The target was the O(6)-alkylguanine repair protein YbaZ from Thiothrix.

Target sequence: MAKLSKTARIYAVVQQIPVSCVATYGDIAKLAGLPRHARLVGYALHALPANSELPWYRVVNSQGQLSLGKLSPAGAAEQYERLTSEGVTFTSQGRVPLKHYRWQPHPLAWEAFILNL

Starting minibinder sequence: MEEEEEKEKEELIKLAKEIVKVYREFRKAFAKVAENGGKNKEDEKKYDELKEYLDKLFDRFFALFIKNGLSPSEILKLFREVQ

Folding the sequences together gives this model.
């Protein structure tokens, strides 16, 4: 039984992405108990206030592309800067190599986490 | 060599300007989706189309920026200048 709204669940999942790791919009939706609702993740990130401390910049699309995370045309440039400062190395095509950086939480620990939201 | 770099810097500026322009339309499309709670399919289609176009623009932009060895601060400055 979820005690949080869909948006609050999405934010709770995003908060758990470790430094130097990334997750796709689909990953966040699935981990938030909202499979097939990757668009809702996009909406939730767009709704973040400009001064949010949530690690929105660790969310990328399924191709590892930087995209419109939270805010502005410069938002993707900020995303690049923050990921680079955390040690993420981009491909020559400007993408995050998901093989190396994709967050893979332990399934049983994550199921316990999501049940207590 | 220097001529090629100058052409690519000009393309980066053009892409940044187009990104800013399309982003303004994207914000309007998102506002409509937010007002309707995501229940209007025409509004969602417009949002998806603009997002797809922006993804293409950013893909080209970041490929050029990486190729030309630009720093994050240079890119942030570029976006401030074209707004």
């Amino acid at each position: 039984m979820a005690k949080l709204s869909k948006t609050a669940r999405i934010y709770a999942v995003v908060q758990q992405i470790p430094v130097s790791c990334v997750a796709t919009y689909g990953d966040i939706a699935k981990l938030a108990g909202l499979p097939r609702h990757a668009r809702l993740v996009g909406y939730a990130l767009h709704a973040l206030p400009a001064n949010s401390e949530l690690p929105w910049y660790r969310v990328v699309n399924s191709q590892g592309q930087l995209s419109l995370g939270k805010l502005s045309p410069a938002g993707a440039a900020e995303q690049y800067e923050r990921l680079t400062s955390e040690g993420v190395t981009f491909t020559s095509q400007g993408r995050v190599p998901l093989k190396h950086y994709r967050w893979q939480p332990h399934p049983l620990a994550w199921e316990a986490f999501i049940l207590n939201l | 060599m220097e001529e090629e770099e100058e052409k690519e810097k000009e393309e980066l500026i053009k892409l940044a300007k187009e990104i800013v322009k399309v982003y303004r339309e994207f914000r309007k499309a998102f506002a409509k989706v937010a007002e309707n709670g995501g229940k209007n399919k025409e509004d969602e289609k417009k949002y998806d189309e603009l997002k797809e176009y922006l993804d293409k623009l950013f893909d080209r932009f970041f490929a050029l920026f990486i190729k030309n060895g630009l720093s994050p601060s240079e890119i942030l400055k570029l976006f401030r200048e074209v707004q």

All structures and binding effects were computed rather than measured, and may be mistaken.

## Variant 1: D59S

Evaluation of D59S predicted much better binding to the target. In the binder's second helix, Asp59 had formed a hydrogen bond with target Gln65 and a salt bridge with target Arg95. Serine still lay against Gln65 but bonded to the backbone of target Gln93, suggesting that a short hydroxyl side chain suited this loop better than a carboxylate. The variant became the running best.

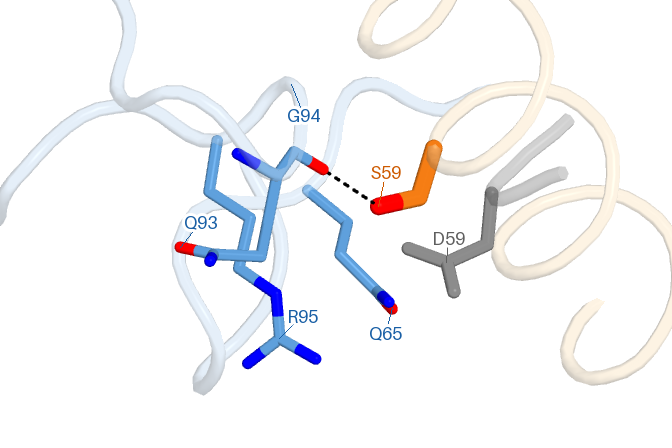
D59S beside target Gln65, Gln93 and Arg95, with the old side chain gray, the new one orange and target residues blue. These views use one predicted model apiece and draw its polar contacts as dashes; the discussion ignores those that don't recur across predictions.

## Variant 2: Y47Q

Against the running best, Y47Q was predicted to lose heavily on binding. Binder Tyr47, in the second helix, had rested against target Arg39, Tyr43 and His46 and hydrogen-bonded to the histidine. Glutamine bonded to Arg39 and Tyr43 instead, while binder Phe26 and Val33 lost contacts in the same patch. Polar bonds apparently could not replace the broad surface of a ring.

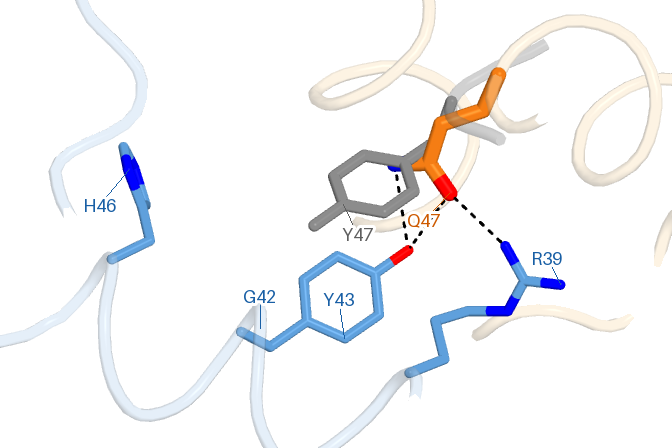
Y47Q beside target Arg39, Tyr43 and His46.

## Variant 3: Y47F and S59V

With Y47F and S59V together, predicted binding deteriorated sharply. The replacements removed the hydroxyl groups from two binder residues that had bonded to target His46 and the backbone of target Gln93, respectively. The complex could not be modelled reliably, so no new contacts were available to explain the loss or assign it to either replacement.

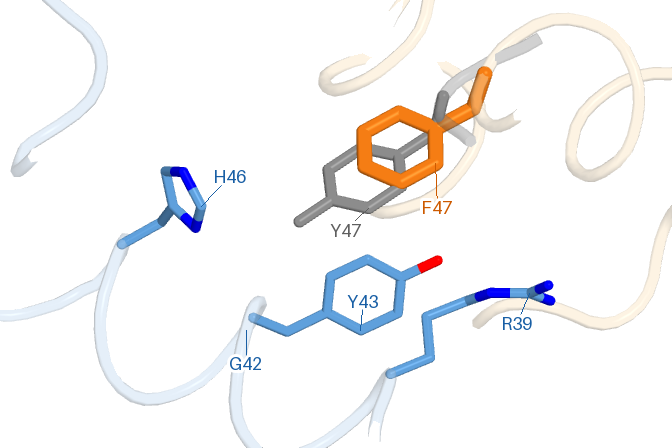
Y47F with target Arg39, Tyr43 and His46.

## Variant 4: D48I

The D48I variant was set against the running best, and its computed binding was far inferior. Binder Asp48, in the second helix, had formed a salt bridge with target Arg39. Isoleucine found no stable partner, and binder Tyr47 also lost its contact with that arginine. The aspartate may therefore have helped to hold Arg39 against the tyrosine ring.

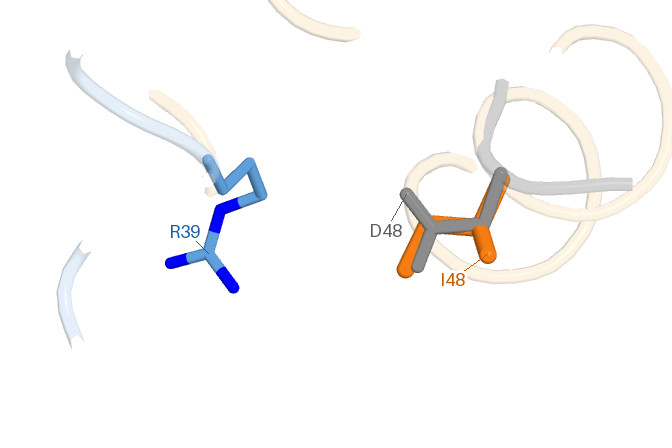
D48I beside target Arg39.

## Variant 5: D48E

Evaluation of D48E predicted much poorer binding. Glutamate preserved the salt bridge with target Arg39 and added packing against it, yet binder Tyr47 again parted from the arginine. Charge alone thus seemed insufficient, and one extra methylene group may have disturbed the arrangement that aspartate supported.

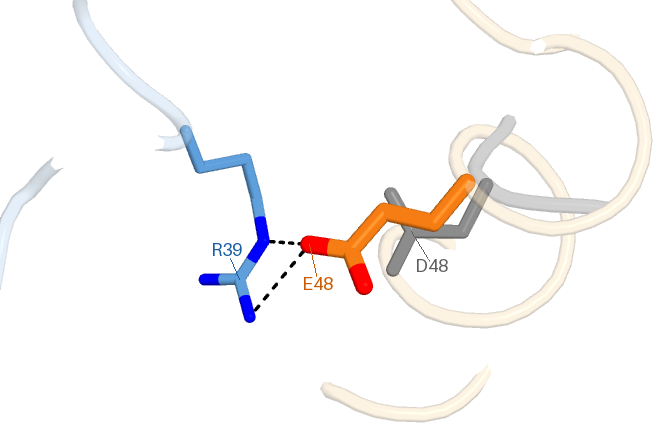
D48E beside target Arg39.

## Variant 6: I66L and I75V

Against the running best, I66L with I75V was expected to lose by a wide margin. Binder Ile66, in the second helix, had touched target Tyr80 and Phe90, and binder Ile75, in the third, had touched target Ala77 and Tyr80. Leucine retained only Tyr80 and valine only Ala77. Shape and reach probably mattered in this hydrophobic patch, although the two effects were not separated.

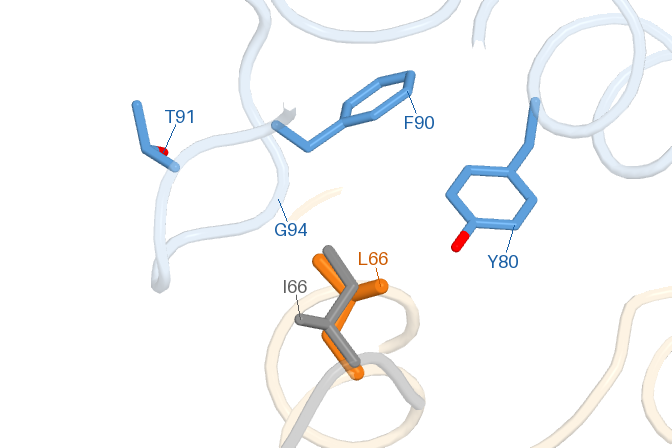
I66L beside target Tyr80 and Phe90.

## Variant 7: F30L

With F30L, modelled binding deteriorated relative to the running best. Leucine met the same target residues as binder Phe30 had from the first helix, namely Tyr43, His46 and Leu71, while binder Phe26 lost target Leu68. The larger, flat ring may have filled this site more completely, though the unchanged partners offered little explanation.

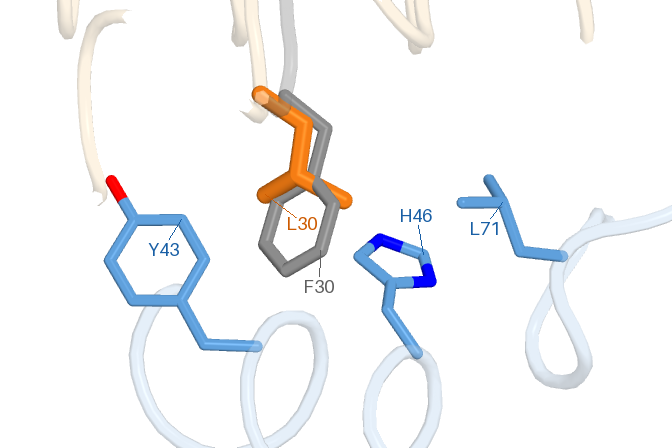
F30L among target Tyr43, His46 and Leu71.

## Variant 8: E44V and S59T

The variant carrying E44V and S59T was compared with the running best, and its predicted binding was inferior. In the binder's second helix, Val44 still touched target Arg39 but lacked the salt bridge made by glutamate. Binder Thr59 hydrogen-bonded to target Gln65 rather than to the backbone of target Gln93. Either lost interaction could have accounted for the decline.

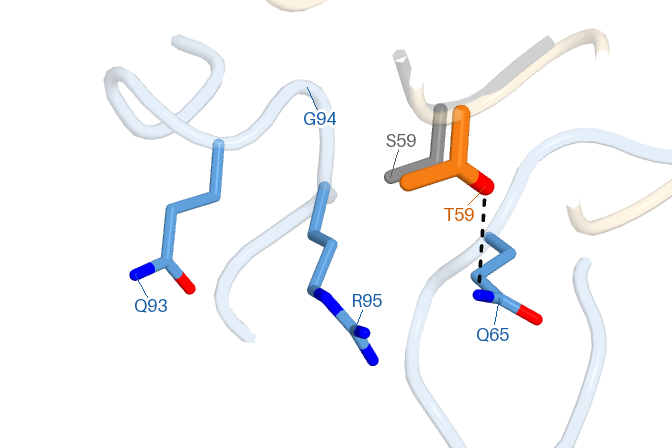
S59T beside target Gln65, Gln93 and Arg95.

## Variant 9: Y47V

Modelling of Y47V suggested much poorer binding. Where binder Tyr47 had spanned target Arg39, Tyr43 and His46, valine only grazed Tyr43 and offered no hydrogen bond. Hydrophobic character was apparently of little use without the length to cover this face of the target helix.

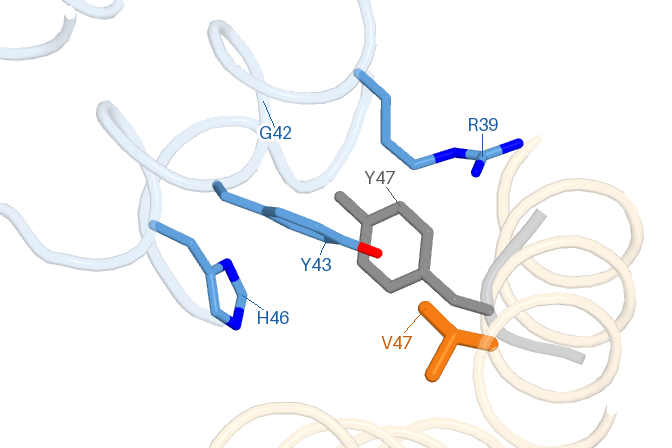
Y47V facing target Arg39, Tyr43 and His46.

## Variant 10: Y47E and A63N

Against the running best, Y47E with A63N was predicted to lose badly. Binder Glu47 formed a salt bridge with target Arg39 and a hydrogen bond with target Tyr43, but gave up the ring's packing and its bond to target His46. Binder Asn63 bonded to the backbone of target Ser92, whereas alanine had touched target Gln93. As in Y47Q, binder Phe26 and Val33 lost contacts, which implicated the missing ring without isolating it.

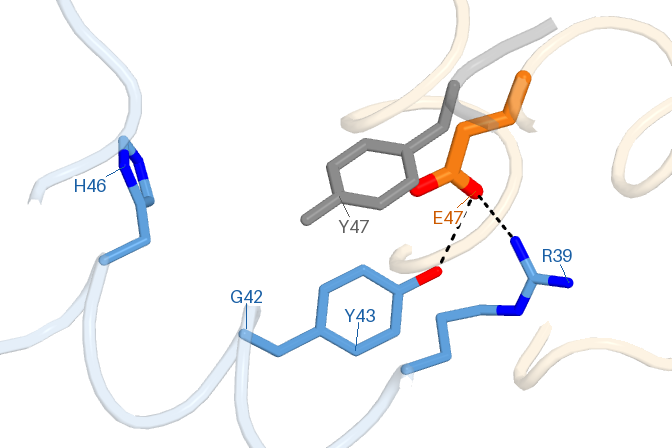
Y47E facing target Arg39, Tyr43 and His46.

## Variant 11: A63H

With A63H, computed binding weakened. Histidine kept the contact that binder Ala63 had made from the second helix to target Gln93, and added a bond to the backbone of target Ser92. However, binder Tyr23 lost target Leu68, and binder Asp55 lost target Asn61 and Ser67. The added bulk may have shifted how the binder sat against these loops.

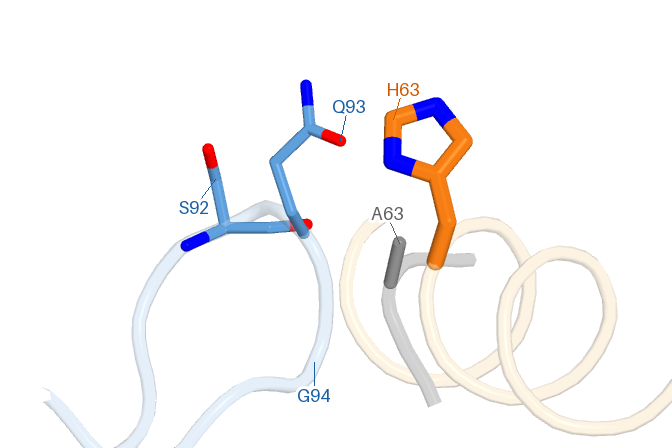
A63H beside target Ser92, Gln93 and Gly94.

## Variant 12: Y23S and K45E

The variant carrying Y23S and K45E was set against the running best, and its predicted binding was superior. Binder Tyr23, in the first helix, had covered target Leu68, Leu71, Ser72 and Pro73, of which serine retained Leu68 and Pro73. In exchange, binder Ile19 reached target Pro73 and binder Arg27 bonded to the backbone of target Leu71, perhaps because the smaller residue let the helix settle closer.

Binder position 45 had no consistent target partner before or after, but a longer-range effect of its charge reversal could not be excluded. Both replacements joined D59S in the running best.

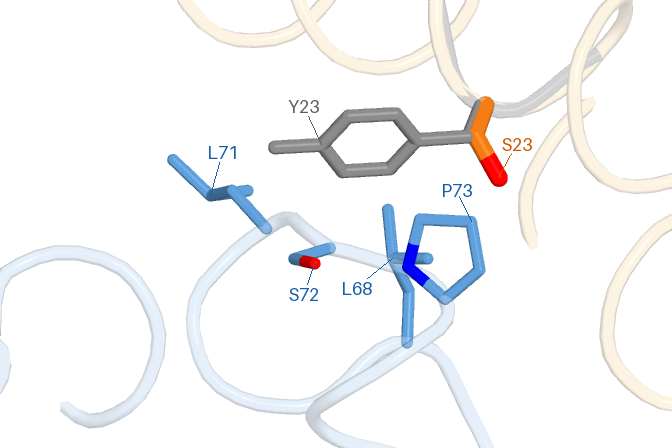
Y23S beside target Leu68, Leu71, Ser72 and Pro73.

## Variant 13: S59N

Evaluation of S59N predicted much poorer binding. In the running best, binder Ser59 hydrogen-bonded to target Arg95 as well as the backbone of target Gln93. Asparagine traded both for a bond to target Gln65, like that of the original aspartate. Because asparagine is neutral, size and bonding geometry seemed to explain the advantage of serine better than charge did.

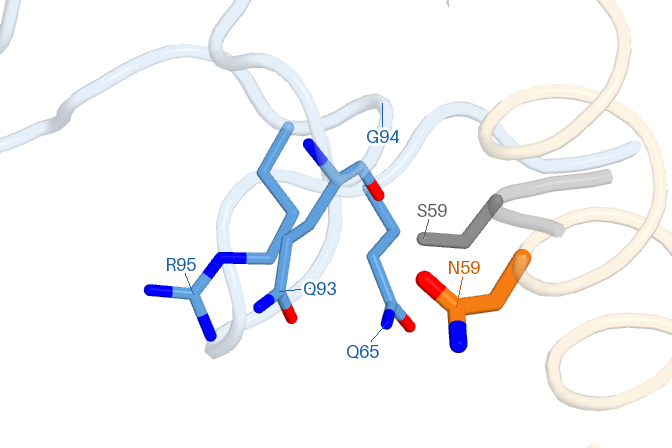
S59N beside target Gln65, Gln93 and Arg95.

## Variant 14: F79W

Against the running best, F79W was expected to lose heavily on binding. Tryptophan lay against target Pro73, as binder Phe79 had from the third helix, but binder Leu76 lost target Ala74 and binder Asp55 lost target Gln65. The larger ring may have displaced its surroundings, although these modest changes did not explain the size of the loss.

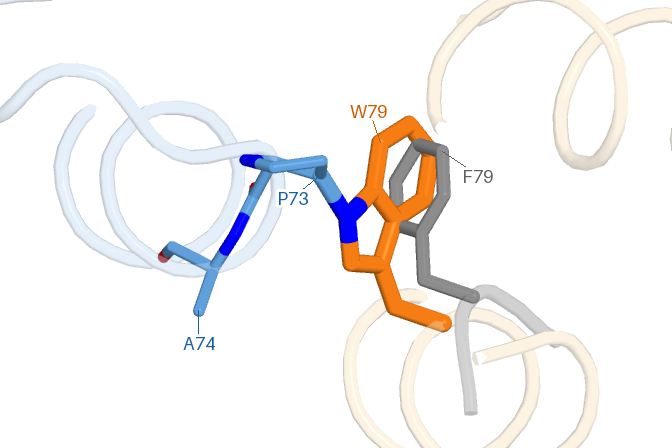
F79W beside target Pro73 and Ala74.

## Variant 15: L76F

With L76F, predicted binding remained essentially unchanged. Binder Leu76, in the third helix, had touched target Ala74 and Ala77, and phenylalanine kept both while extending to target Glu78. The site appeared to accept a larger hydrophobic residue without rewarding it, and leucine was retained.

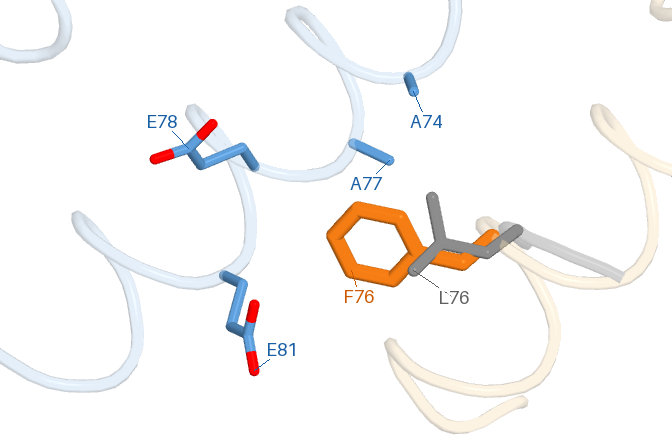
L76F beside target Ala74, Ala77 and Glu78.

## Variant 16: F58W

The F58W variant was compared with the running best, and its modelled binding was inferior. From the second helix, binder Phe58 had packed against target Ser67, Leu68 and Ala76. Tryptophan kept Ala76 but exchanged the other two for target Pro73, which binder Ile19 and Ser23 no longer touched. The indole may have crowded the first helix away from the proline.

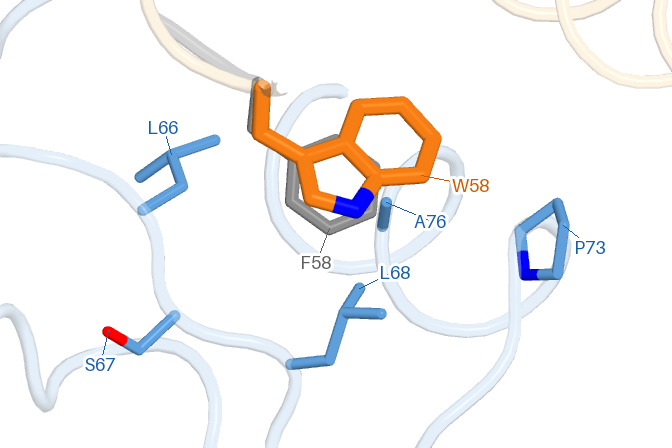
F58W among target Ser67, Leu68, Pro73 and Ala76.

## Variant 17: D55G

Modelling of D55G suggested better binding. Binder Asp55, in the second helix, had hydrogen-bonded to target Asn61 and rested against target Gln65 and Ser67, whereas glycine only brushed target Asn61, Gln65 and Leu66. No gain in contacts explained the improvement. Removing the side chain may have relieved crowding or the cost of partly burying a charge. The replacement was carried forward.

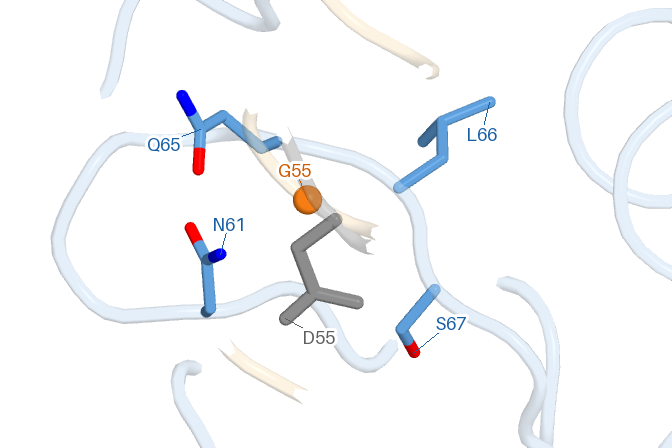
D55G beside target Asn61, Gln65, Leu66 and Ser67.

## The resulting design

The best design overall combined Y23S, K45E, D55G and D59S, and was predicted to bind far better than the starting design, with a confidently modelled interface.

Final sequence: MEEEEEKEKEELIKLAKEIVKVSREFRKAFAKVAENGGKNKEDEEKYDELKEYLGKLFSRFFALFIKNGLSPSEILKLFREVQ

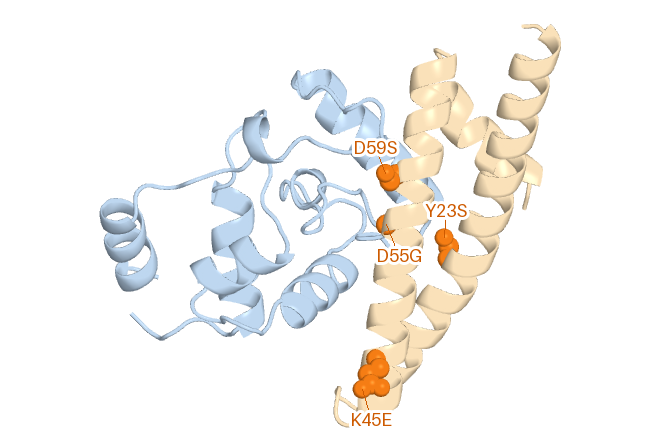
The final complex, with the target pale blue, the binder pale orange and side chains that differ from the start as orange spheres.

## What the predictions favored

Against the target helix bearing Arg39, Tyr43 and His46, the predictions favored binder Tyr47 and Phe30 for aromatic packing and Asp48 for a short salt bridge. Binder Glu44 supplied a further bridge, though it was never tested alone. Every variant that replaced Tyr47 or Asp48 fared much worse.

Facing the target loops around Gln65 and Gln93, small binder residues were preferred: glycine at 55, alanine at 63 and, above all, a hydrogen-bonding serine at 59. Serine at binder position 23, near target Pro73, was also favored, but was assessed only together with Glu45.

Across the target surface formed by Leu68, Pro73, Ala77, Tyr80 and Phe90, the predictions favored closely fitted hydrophobic residues. These were phenylalanine at binder positions 58 and 79, the isoleucine pair at 66 and 75, and either leucine or phenylalanine at 76. The models argued against enlarging binder Phe58 or Phe79 to tryptophan, lengthening the acid at 48, placing aspartate or asparagine at 59, or giving up the ring at 47 for new polar bonds.